User: The target is a lipocalin-like domain-containing protein from Tenacibaculum, possibly just one domain of it: MKKLLVLLIAMLSLFSCSSDDENLDPFVGTWKLFSNRQGEVNECEKKTTIIINESGTYSSSYYYEENNACTNGNATGVWENAGNGIYEIKESGSNQVELANITFKDNNKTFVITETDNDNGVTKTYTIVYKRK

The starting binder is an antibody Fv: VH: QVQLVQSGAELKKPGSSVKVSCKASGYTSAGNEMNWVKQAPGQGLEWIGRIDLEDGYTHYNQDFKDKATLTVDKSTNTAYMELSSLRSEDTAVYYCARERISGSLDWGQGTLVTVSS VL: DIQMTQSPSTLSASVGDRVTITCKASENIYNDLSWYQQKPGKAPKLLIYGASTLHTGVPSRFSGSGSGTDFTLTISSLQPDDFATYYCGQHKSLPHTFGQGTKVEVK

Predicted complex (target, then binder):
């Protein structure tokens, strides 16, 4: 193989991400809340939907029970894959970047956010599960 | 994950100009800000300016506004920095650096520009 | 412009040492500070952002602390791979500015 072709192979490994739609980040899509830190979600919370755009933006329509009613809120922001299962997320108007440890399952039809707390020297692990709409 | 590939080293004479390219490839986030940073031999890091890859809006360090011109070709996702009226003190490695949503920088490999008579 | 002042400029250390580098901003930058490592002939590499958040893939012996104007990078047990020059950089306001660098070299 010629020197130029070896260089192109190295450059292709740099540009392998340009293989477009087949290499879309698995996070891109429309997702519905399946379970939260407390476990099963109620009928109100099930309406929660997050749209993750290829452009690096997101929008969320989240639902929660308040005063015996199903209350809706909206959030927007930006996201970035930081590698090693870590996603960086910044809500619009915030100066804080939040880290999400995400594992994809079920052929990228499910993602799981894993959170850990250290409470009284004990590590506790929680999950939040979203499924593709 | 964005990868940044800069054009190769340049050897230039005083009074000429040089145009350095920086191609961003791979997955990109919204609001891609591309920064340019100078590092003279044995010296620290000096911010030149920033350009938005989507709309071409620029911000310049006052010290470089008469030296550097930043442009972008959105169709190829390539940023350019042109340095004019080159002098020996313009000899440096020039980095492009993508601004992450955290505000921190992902750096290209650097382009050595040498200005000598 | 926000001045970033690093201390020390040069630090001689041995493998296994605890290394501390400080960075002081001339005005409040909240936590809009990043730490970078640079080896000769290489581009800077992100270590820490948001003053204290470890970039993915960076060894846990690196840590950052501080907020406002006073920031610290700590290497808990220096390794051979850690001999390099370290920079802080602020991104609170334009122009982005960097500390002058701290060279960590073999004692």
């Amino acid at each position: 193989m010629k020197k130029l072709l070896v260089l192109l192979i190295a450059m292709l490994s740099l540009f392998s991400c340009s293989s477009d739609d087949e290499n879309l980040d698995p996070f891109v899509g429309t997702w519905k809340l399946f379970s939260n830190r407390q476990g099963e979600v109620n009928e109100c919370e099930k309406k929660t939907t997050i749209i993750i755009n290829e452009s690096g933006t997101y929008s969320s329509s989240y639902y929660y029970e308040e005063n015996n009613a199903c209350t809706n809120g909206n959030a927007t922001g930006v996201w970035e894959n930081a590698g090693n299962g870590i996603y960086e997320i910044k809500e619009s108007g915030s100066n804080q970047v939040e880290l999400a440890n995400i594992t994809f399952k079920d052929n990228n039809k499910t993602f799981v956010i894993t959170e850990t707390d250290n409470d009284n020297g004990v590590t506790k692990t929680y999950t939040i599960v979203y499924k593709r709409k | 994950q964005v990868q940044l590939v800069q054009s190769g080293a340049e050897l230039k004479k005083p009074g000429s100009s040089v145009k350095v390219s920086c191609k961003a490839s791979g997955y990109t986030s919204a609001g891609n800000e591309m920064n340019w940073v100078k590092q003279a031999p044995g010296q620290g890091l000096e911010w030149i300016g920033r350009i938005d890859l989507e709309d071409g809006y620029t911000h310049y360090n006052q010290d470089f506004k008469d030296k550097a011109t930043l442009t972008v070709d959105k169709s190829t996702n390539t940023a350019y920095m042109e340095l004019s009226s080159l002098r020996s003190e313009d000899t440096a490695v020039y980095y492009c650096a993508r601004e992450r949503i955290s505000g921190s920088l992902d750096w290209g490999q650097g382009t050595l520009v040498t200005v000598s008579s | 412009d926000i001045q970033m002042t690093q201390s020390p400029s040069t630090l001689s250390a041995s493998v296994g040492d605890r290394v501390t580098i400080t960075c002081k901003a001339s005005e409040n930058i909240y936590n809009d500070l990043s730490w970078y490592q640079q080896k000769p002939g290489k581009a800077p590499k992100l270590l820490i952002y948001g003053a204290s958040t470890l970039h993915t893939g960076v060894p846990s012996r690196f840590s950052g602390s501080g907020s406002g104007t006073d920031f610290t990078l700590t290497i808990s047990s220096l390794q051979p791979d850690d001999f390099a020059t370290y920079y802080c950089g602020q991104h609170k306001s334009l122009p982005h500015t960097f500390g002058q660098g701290t060279k960590v070299e073999v004692k």

What does the site look like?

Expert: It lies mostly on strands, where the target's acidic Glu80 and Glu88 sit among Gly56, Val78, Trp79, Ala82, Gly83 and Ile86. Loops add Glu54, Ser55, Asn84 and Val97. All structures and binding outcomes here are computed from a model of the interface, not measured. HC and LC mark the binder's heavy and light chains, each numbered sequentially, and residues without either label are the target's.

User: Explain briefly how HC I101Y changes binding.

Expert: It sharply erodes predicted binding. HC Ile101, in CDR-H3, nestles against the target's Val78, Trp79, Glu80, Glu88 and Ile89, and its backbone hydrogen-bonds to Glu80. With tyrosine, the model finds no reliable binding position. The large ring probably cannot fit where the compact isoleucine sits.

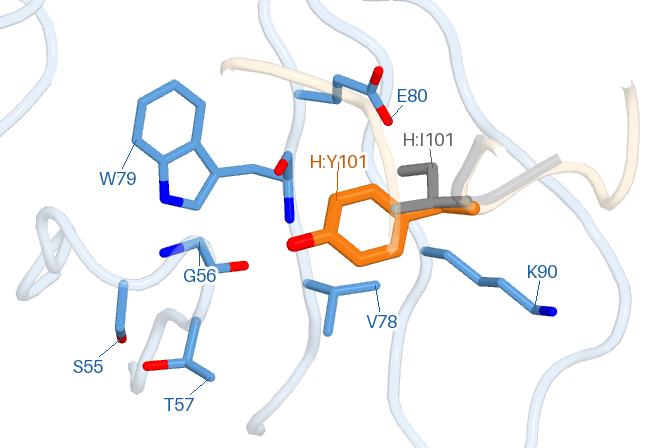
HC I101Y is overlaid on the earlier pose near Val78, Trp79 and Glu80, with the old side chain gray, the new one orange and target residues blue. In every panel, a dashed line is a polar contact in that particular model; a bond that most other predictions lack is treated as absent in the text.

User: Does HC R100M improve binding, or is it a liability?

Expert: It's a major predicted liability. HC Arg100, also in CDR-H3, forms salt bridges with the target's Glu80 and Glu88. Methionine is long but uncharged, and the variant has no dependable pose. Losing a positive partner for those carboxylates is the likely cause.

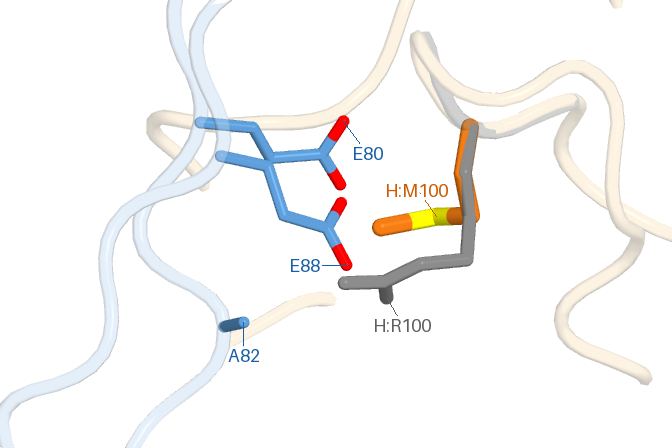
HC R100M is overlaid on the earlier pose beside the target's Glu80, Ala82 and Glu88.

User: Assess whether LC T56I damages binding.

Expert: It does; predicted binding suffers. LC Thr56, in CDR-L2, rests against the target's Ala82 and Gly83 and hydrogen-bonds to Asn84 and the Gly83 backbone. Isoleucine keeps the branching but lacks the hydroxyl, and its placement is uncertain. This spot seems to suit a small polar group.

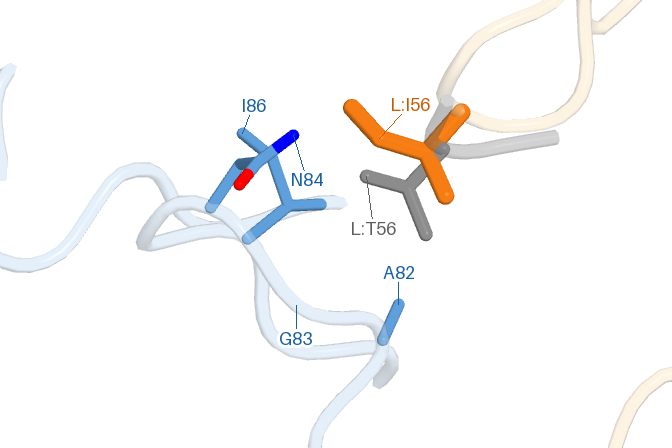
LC T56I appears with the target's Ala82, Gly83, Asn84 and Ile86.

User: What is the expected outcome of LC Y49H?

Expert: Probably diminished binding. LC Tyr49, a framework residue, hydrogen-bonds to the target's Glu88 and lies against both Glu88 and Val97. The histidine variant settles into no clear pose. Histidine can form hydrogen bonds too, but may be too short to serve both partners.

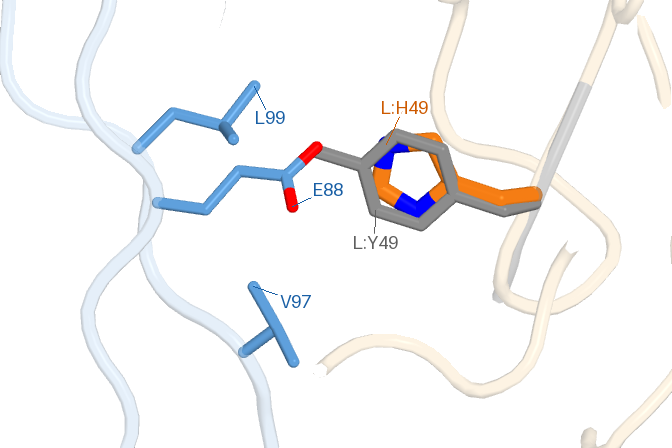
LC Y49H is shown near the target's Glu88, Val97 and Leu99.

User: Real talk, is HC I101Y/LC N31Y good or bad news for binding?

Expert: Bad news: predicted binding falls steeply. LC Asn31, in CDR-L1, has no consistent target contact, while HC Ile101's packing is again disturbed, and no convincing pose emerges. HC I101Y is very damaging alone, so this shows only that the second tyrosine doesn't rescue it.

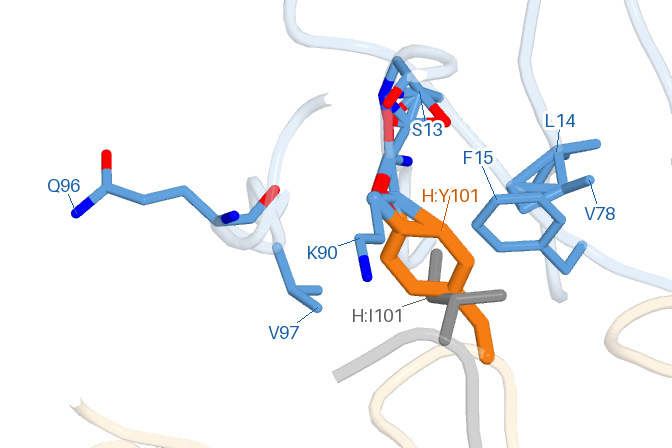
HC I101Y is drawn with target residues including Val78, Lys90 and Val97.

User: How does HC Y27P/I101L change binding?

Expert: It greatly weakens modelled binding, leaving no trustworthy pose. HC Tyr27, in CDR-H1, leans on the target's Asp25; proline removes that ring and constrains the backbone. Leucine keeps HC Ile101's size but moves its branch point, which could spoil the fit around Val78. Either mutation, or both, may be responsible.

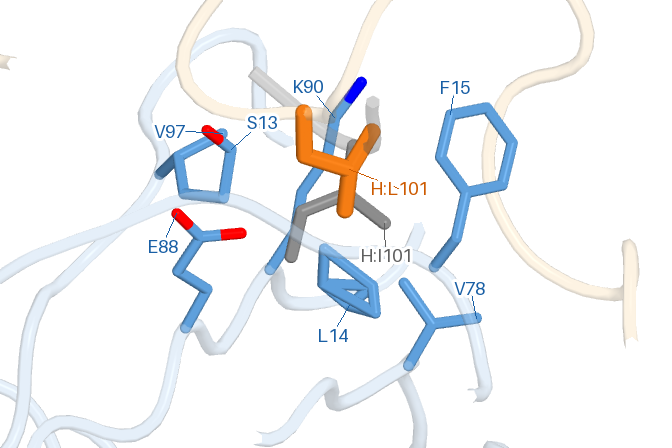
HC I101L is drawn with target residues including Val78, Glu88 and Lys90.

User: Is LC Y49T an improvement or a liability?

Expert: It's a predicted liability, and the pose is again unresolved. Threonine retains a hydroxyl, but much closer to the backbone. Together with the histidine result, this suggests tyrosine's reach and broad ring matter for meeting the target's Glu88 and Val97. The starting design remains the running best.

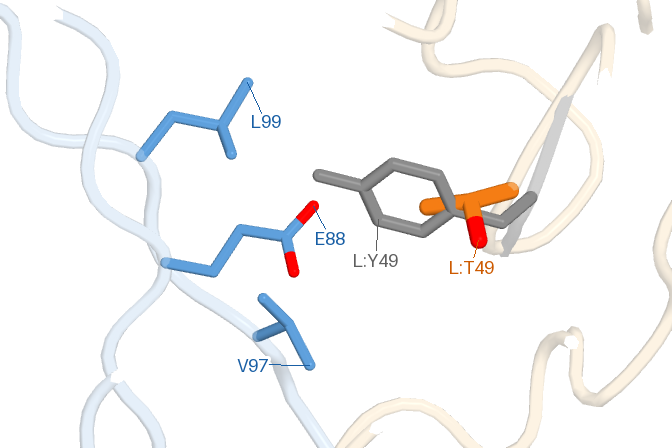
LC Y49T is overlaid on the earlier pose near the target's Glu88, Val97 and Leu99.

User: Assess whether HC D55T/E99T damages binding.

Expert: It doesn't; predicted binding improves, and this becomes the running best. Neither position, in CDR-H2 and CDR-H3 respectively, holds a steady target contact before or after. Elsewhere, HC Thr28 gains a backbone hydrogen bond with the target's Gly56, HC Ala30 loses its packing there, and LC Thr56 reaches Ile86. Removing two negative charges may ease the approach to an acidic site, but neither mutation can be credited alone.

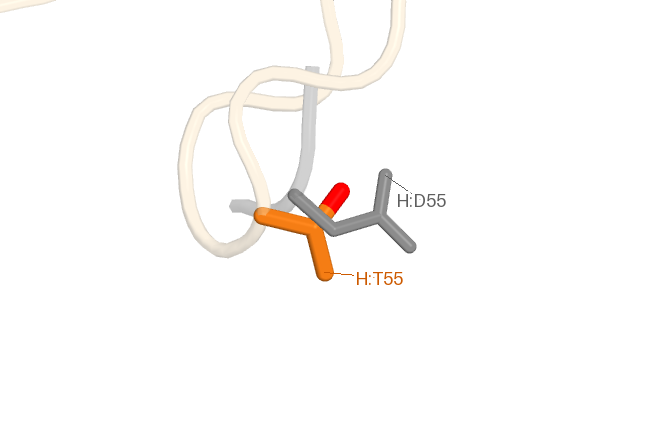
HC D55T is shown with no target residue close enough to draw.

User: What outcome is expected from HC G31S?

Expert: Probably improved binding, so it joins both threonines in the running best. HC Gly31, in CDR-H1, has no regular contact, and serine only grazes the target's Glu80. Around it, HC Ser29 gains a hydrogen bond to Glu80, HC Ala30 returns to Gly56, and LC Tyr49 gains packing against Glu88. HC Thr28 loses its Gly56 bond, and HC Arg100 lets go of Glu80 while keeping Glu88. Replacing a flexible glycine may settle the loop into this arrangement.

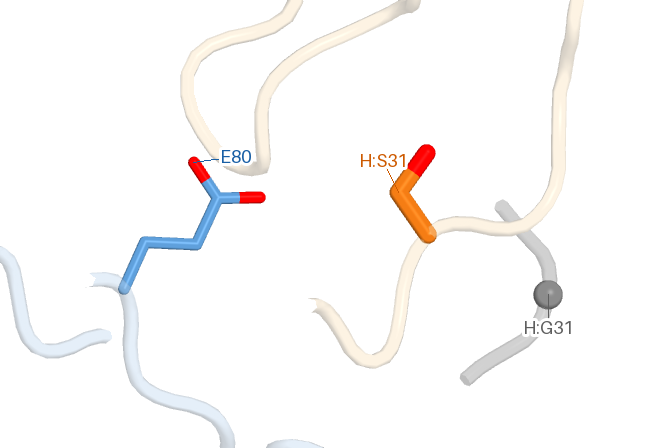
HC G31S is shown in an overlay beside the target's Glu80.

User: Real talk, is HC E33Y/R100P good or bad news?

Expert: Bad news: modelled binding drops heavily, with no credible pose. HC Glu33, in CDR-H1, has no steady target contact. Proline removes HC Arg100's salt bridge to the target's Glu88 and may distort CDR-H3. That fits the methionine result, though the added tyrosine could contribute.

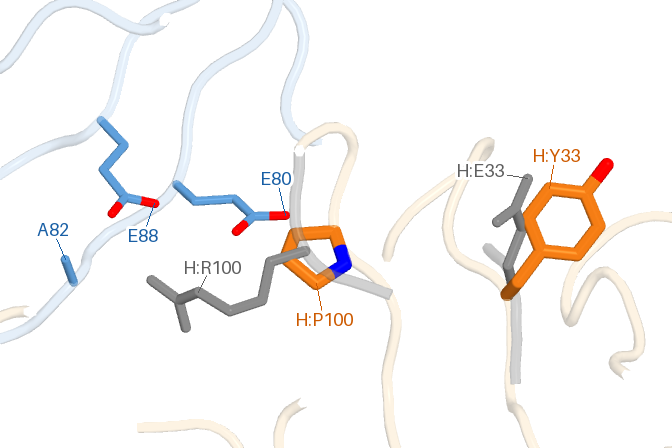
HC E33Y/R100P is overlaid on the earlier pose near the target's Glu80, Ala82 and Glu88.

User: Explain briefly what HC S29F/I101V does to binding.

Expert: It severely erodes predicted binding, and the model cannot place the binder reliably. Phenylalanine cannot supply HC Ser29's side-chain hydrogen bonding beside the target's Glu80, and valine shortens the side chain lying across Val78 and Trp79. This variant cannot separate the two effects.

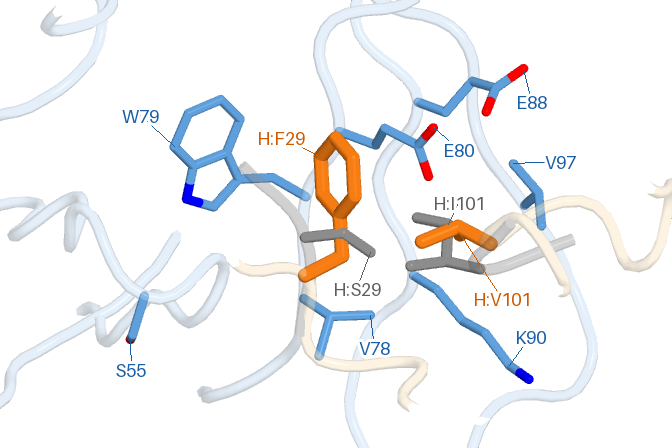
HC S29F/I101V appears with target residues including Val78, Trp79, Glu80 and Glu88.

User: Does HC Y57E help binding, or is it a liability?

Expert: It improves predicted binding and is carried into the running best. Neither tyrosine nor glutamate at this CDR-H2 position keeps contact with the target, so the contacts don't explain the gain. Since it adds a negative charge, making the binder less acidic cannot be a general rule.

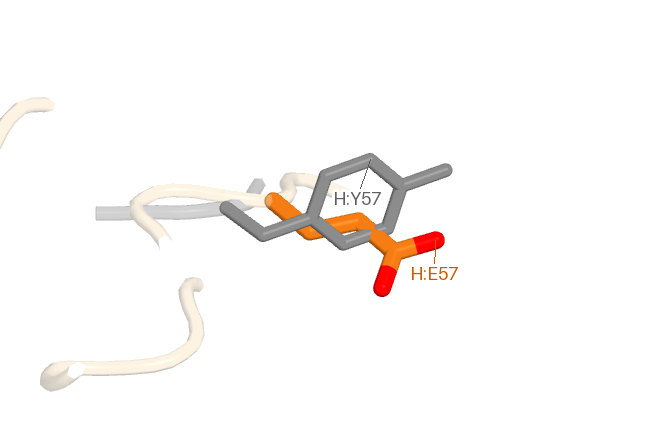
HC Y57E is shown with no target residue within drawing range.

User: Assess whether HC I101V alone damages binding.

Expert: It does; predicted binding suffers badly, and no firm pose remains. Valine is just one carbon smaller than the isoleucine touching the target's Val78, Trp79, Glu80 and Glu88. With both smaller and larger replacements faring poorly, a precise fit seems necessary. This mutation could also account for the loss with HC S29F/I101V.

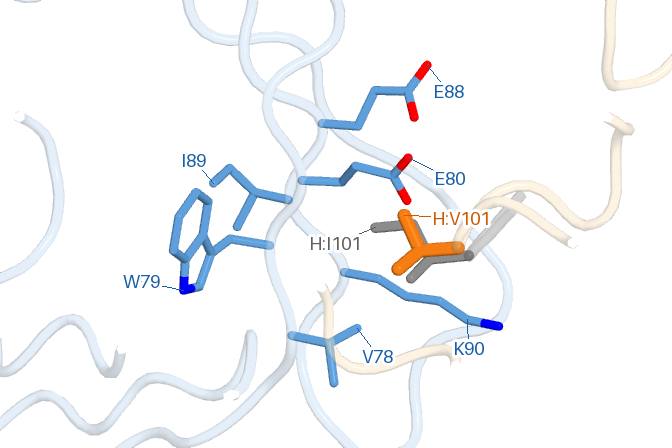
HC I101V is drawn among target residues including Val78, Trp79, Glu80 and Glu88.

User: What is the expected outcome of HC R98K?

Expert: Probably little change in binding, so the running best keeps arginine. HC Arg98, in CDR-H3, forms a salt bridge with the target's Glu80, whereas lysine makes no lasting contact. That bridge appears dispensable, at least while a positive charge remains nearby.

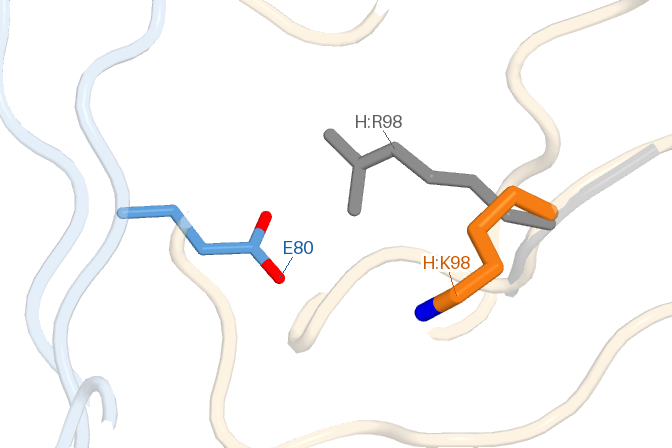
HC R98K is shown with the target's Glu80.

User: Real talk, is HC S29R/A30Q good or bad news?

Expert: Bad news: computed binding is far weaker. HC Ser29's hydrogen bond to the target's Glu80 disappears, and arginine merely brushes Glu54, Ser55 and Gly56. HC Ala30 fits against Gly56 and Val78, while glutamine lies against Glu80 instead. HC Arg100 regains its Glu80 salt bridge and HC Ile101 picks up Ile89, without making up the loss. Long side chains may disrupt this close-fitting loop, though neither is tested alone.

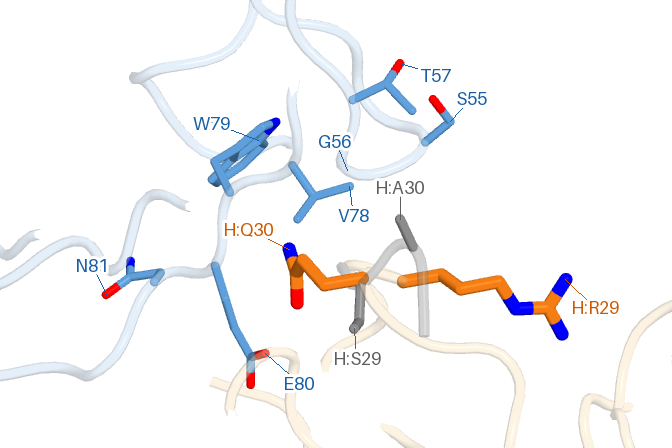
HC S29R/A30Q appears with target residues including Ser55, Gly56, Val78 and Glu80.

User: Explain how LC T53Y changes binding.

Expert: It strongly erodes predicted binding. LC Thr53, in CDR-L2, only skims the target's Leu99, while tyrosine presses against Gln96. HC Gln1 and HC Tyr27 gain contacts with Asn81, and the latter with Asp25. However, LC Tyr49 loses its hydrogen bond and packing with Glu88, and HC Thr28 leaves Trp79. The bulky ring seems to shift the binder away from more useful contacts.

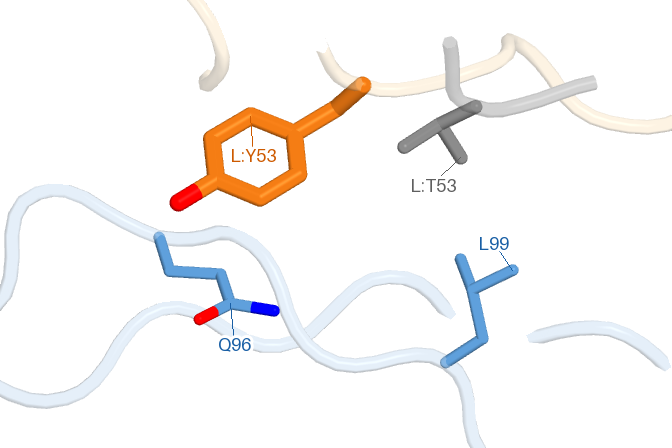
LC T53Y is shown beside the target's Gln96 and Leu99.

User: Which design comes out best overall?

Expert: The one carrying HC G31S/D55T/Y57E/E99T, which is predicted to bind far better than the start, with moderate confidence in its interface: VH: QVQLVQSGAELKKPGSSVKVSCKASGYTSASNEMNWVKQAPGQGLEWIGRIDLETGETHYNQDFKDKATLTVDKSTNTAYMELSSLRSEDTAVYYCARTRISGSLDWGQGTLVTVSS VL: DIQMTQSPSTLSASVGDRVTITCKASENIYNDLSWYQQKPGKAPKLLIYGASTLHTGVPSRFSGSGSGTDFTLTISSLQPDDFATYYCGQHKSLPHTFGQGTKVEVK

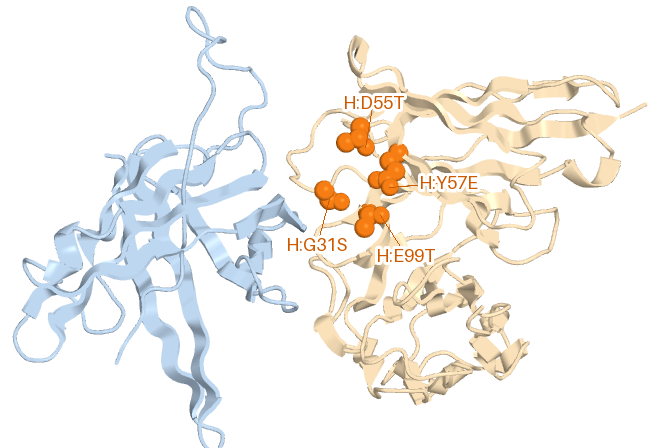
The whole final complex has the target in pale blue, the binder in pale orange and side chains that differ from the start as orange spheres.

User: What does this target want from a binder?

Expert: The predictions favor isoleucine at HC 101, fitted against the target's Val78, Trp79, Glu80 and Glu88. They favor arginine at HC 100 and tyrosine at LC 49, both engaging Glu88, and a small hydroxyl-bearing threonine at LC 56 beside Gly83 and Asn84. In CDR-H1, small side chains appear to suit HC 29 to 31, with HC Ser29 bonding to Glu80 and HC Ala30 close to Gly56 and Val78. HC 98 accepts arginine or lysine.

They argue against resizing HC Ile101, removing HC Arg100's charge, shortening LC Tyr49, making LC 56 hydrophobic, or adding bulk at LC 53 or across HC 29 and 30. The predicted gains come from positions with little or no direct contact, so the favored approach is to preserve the core contacts and vary their surroundings.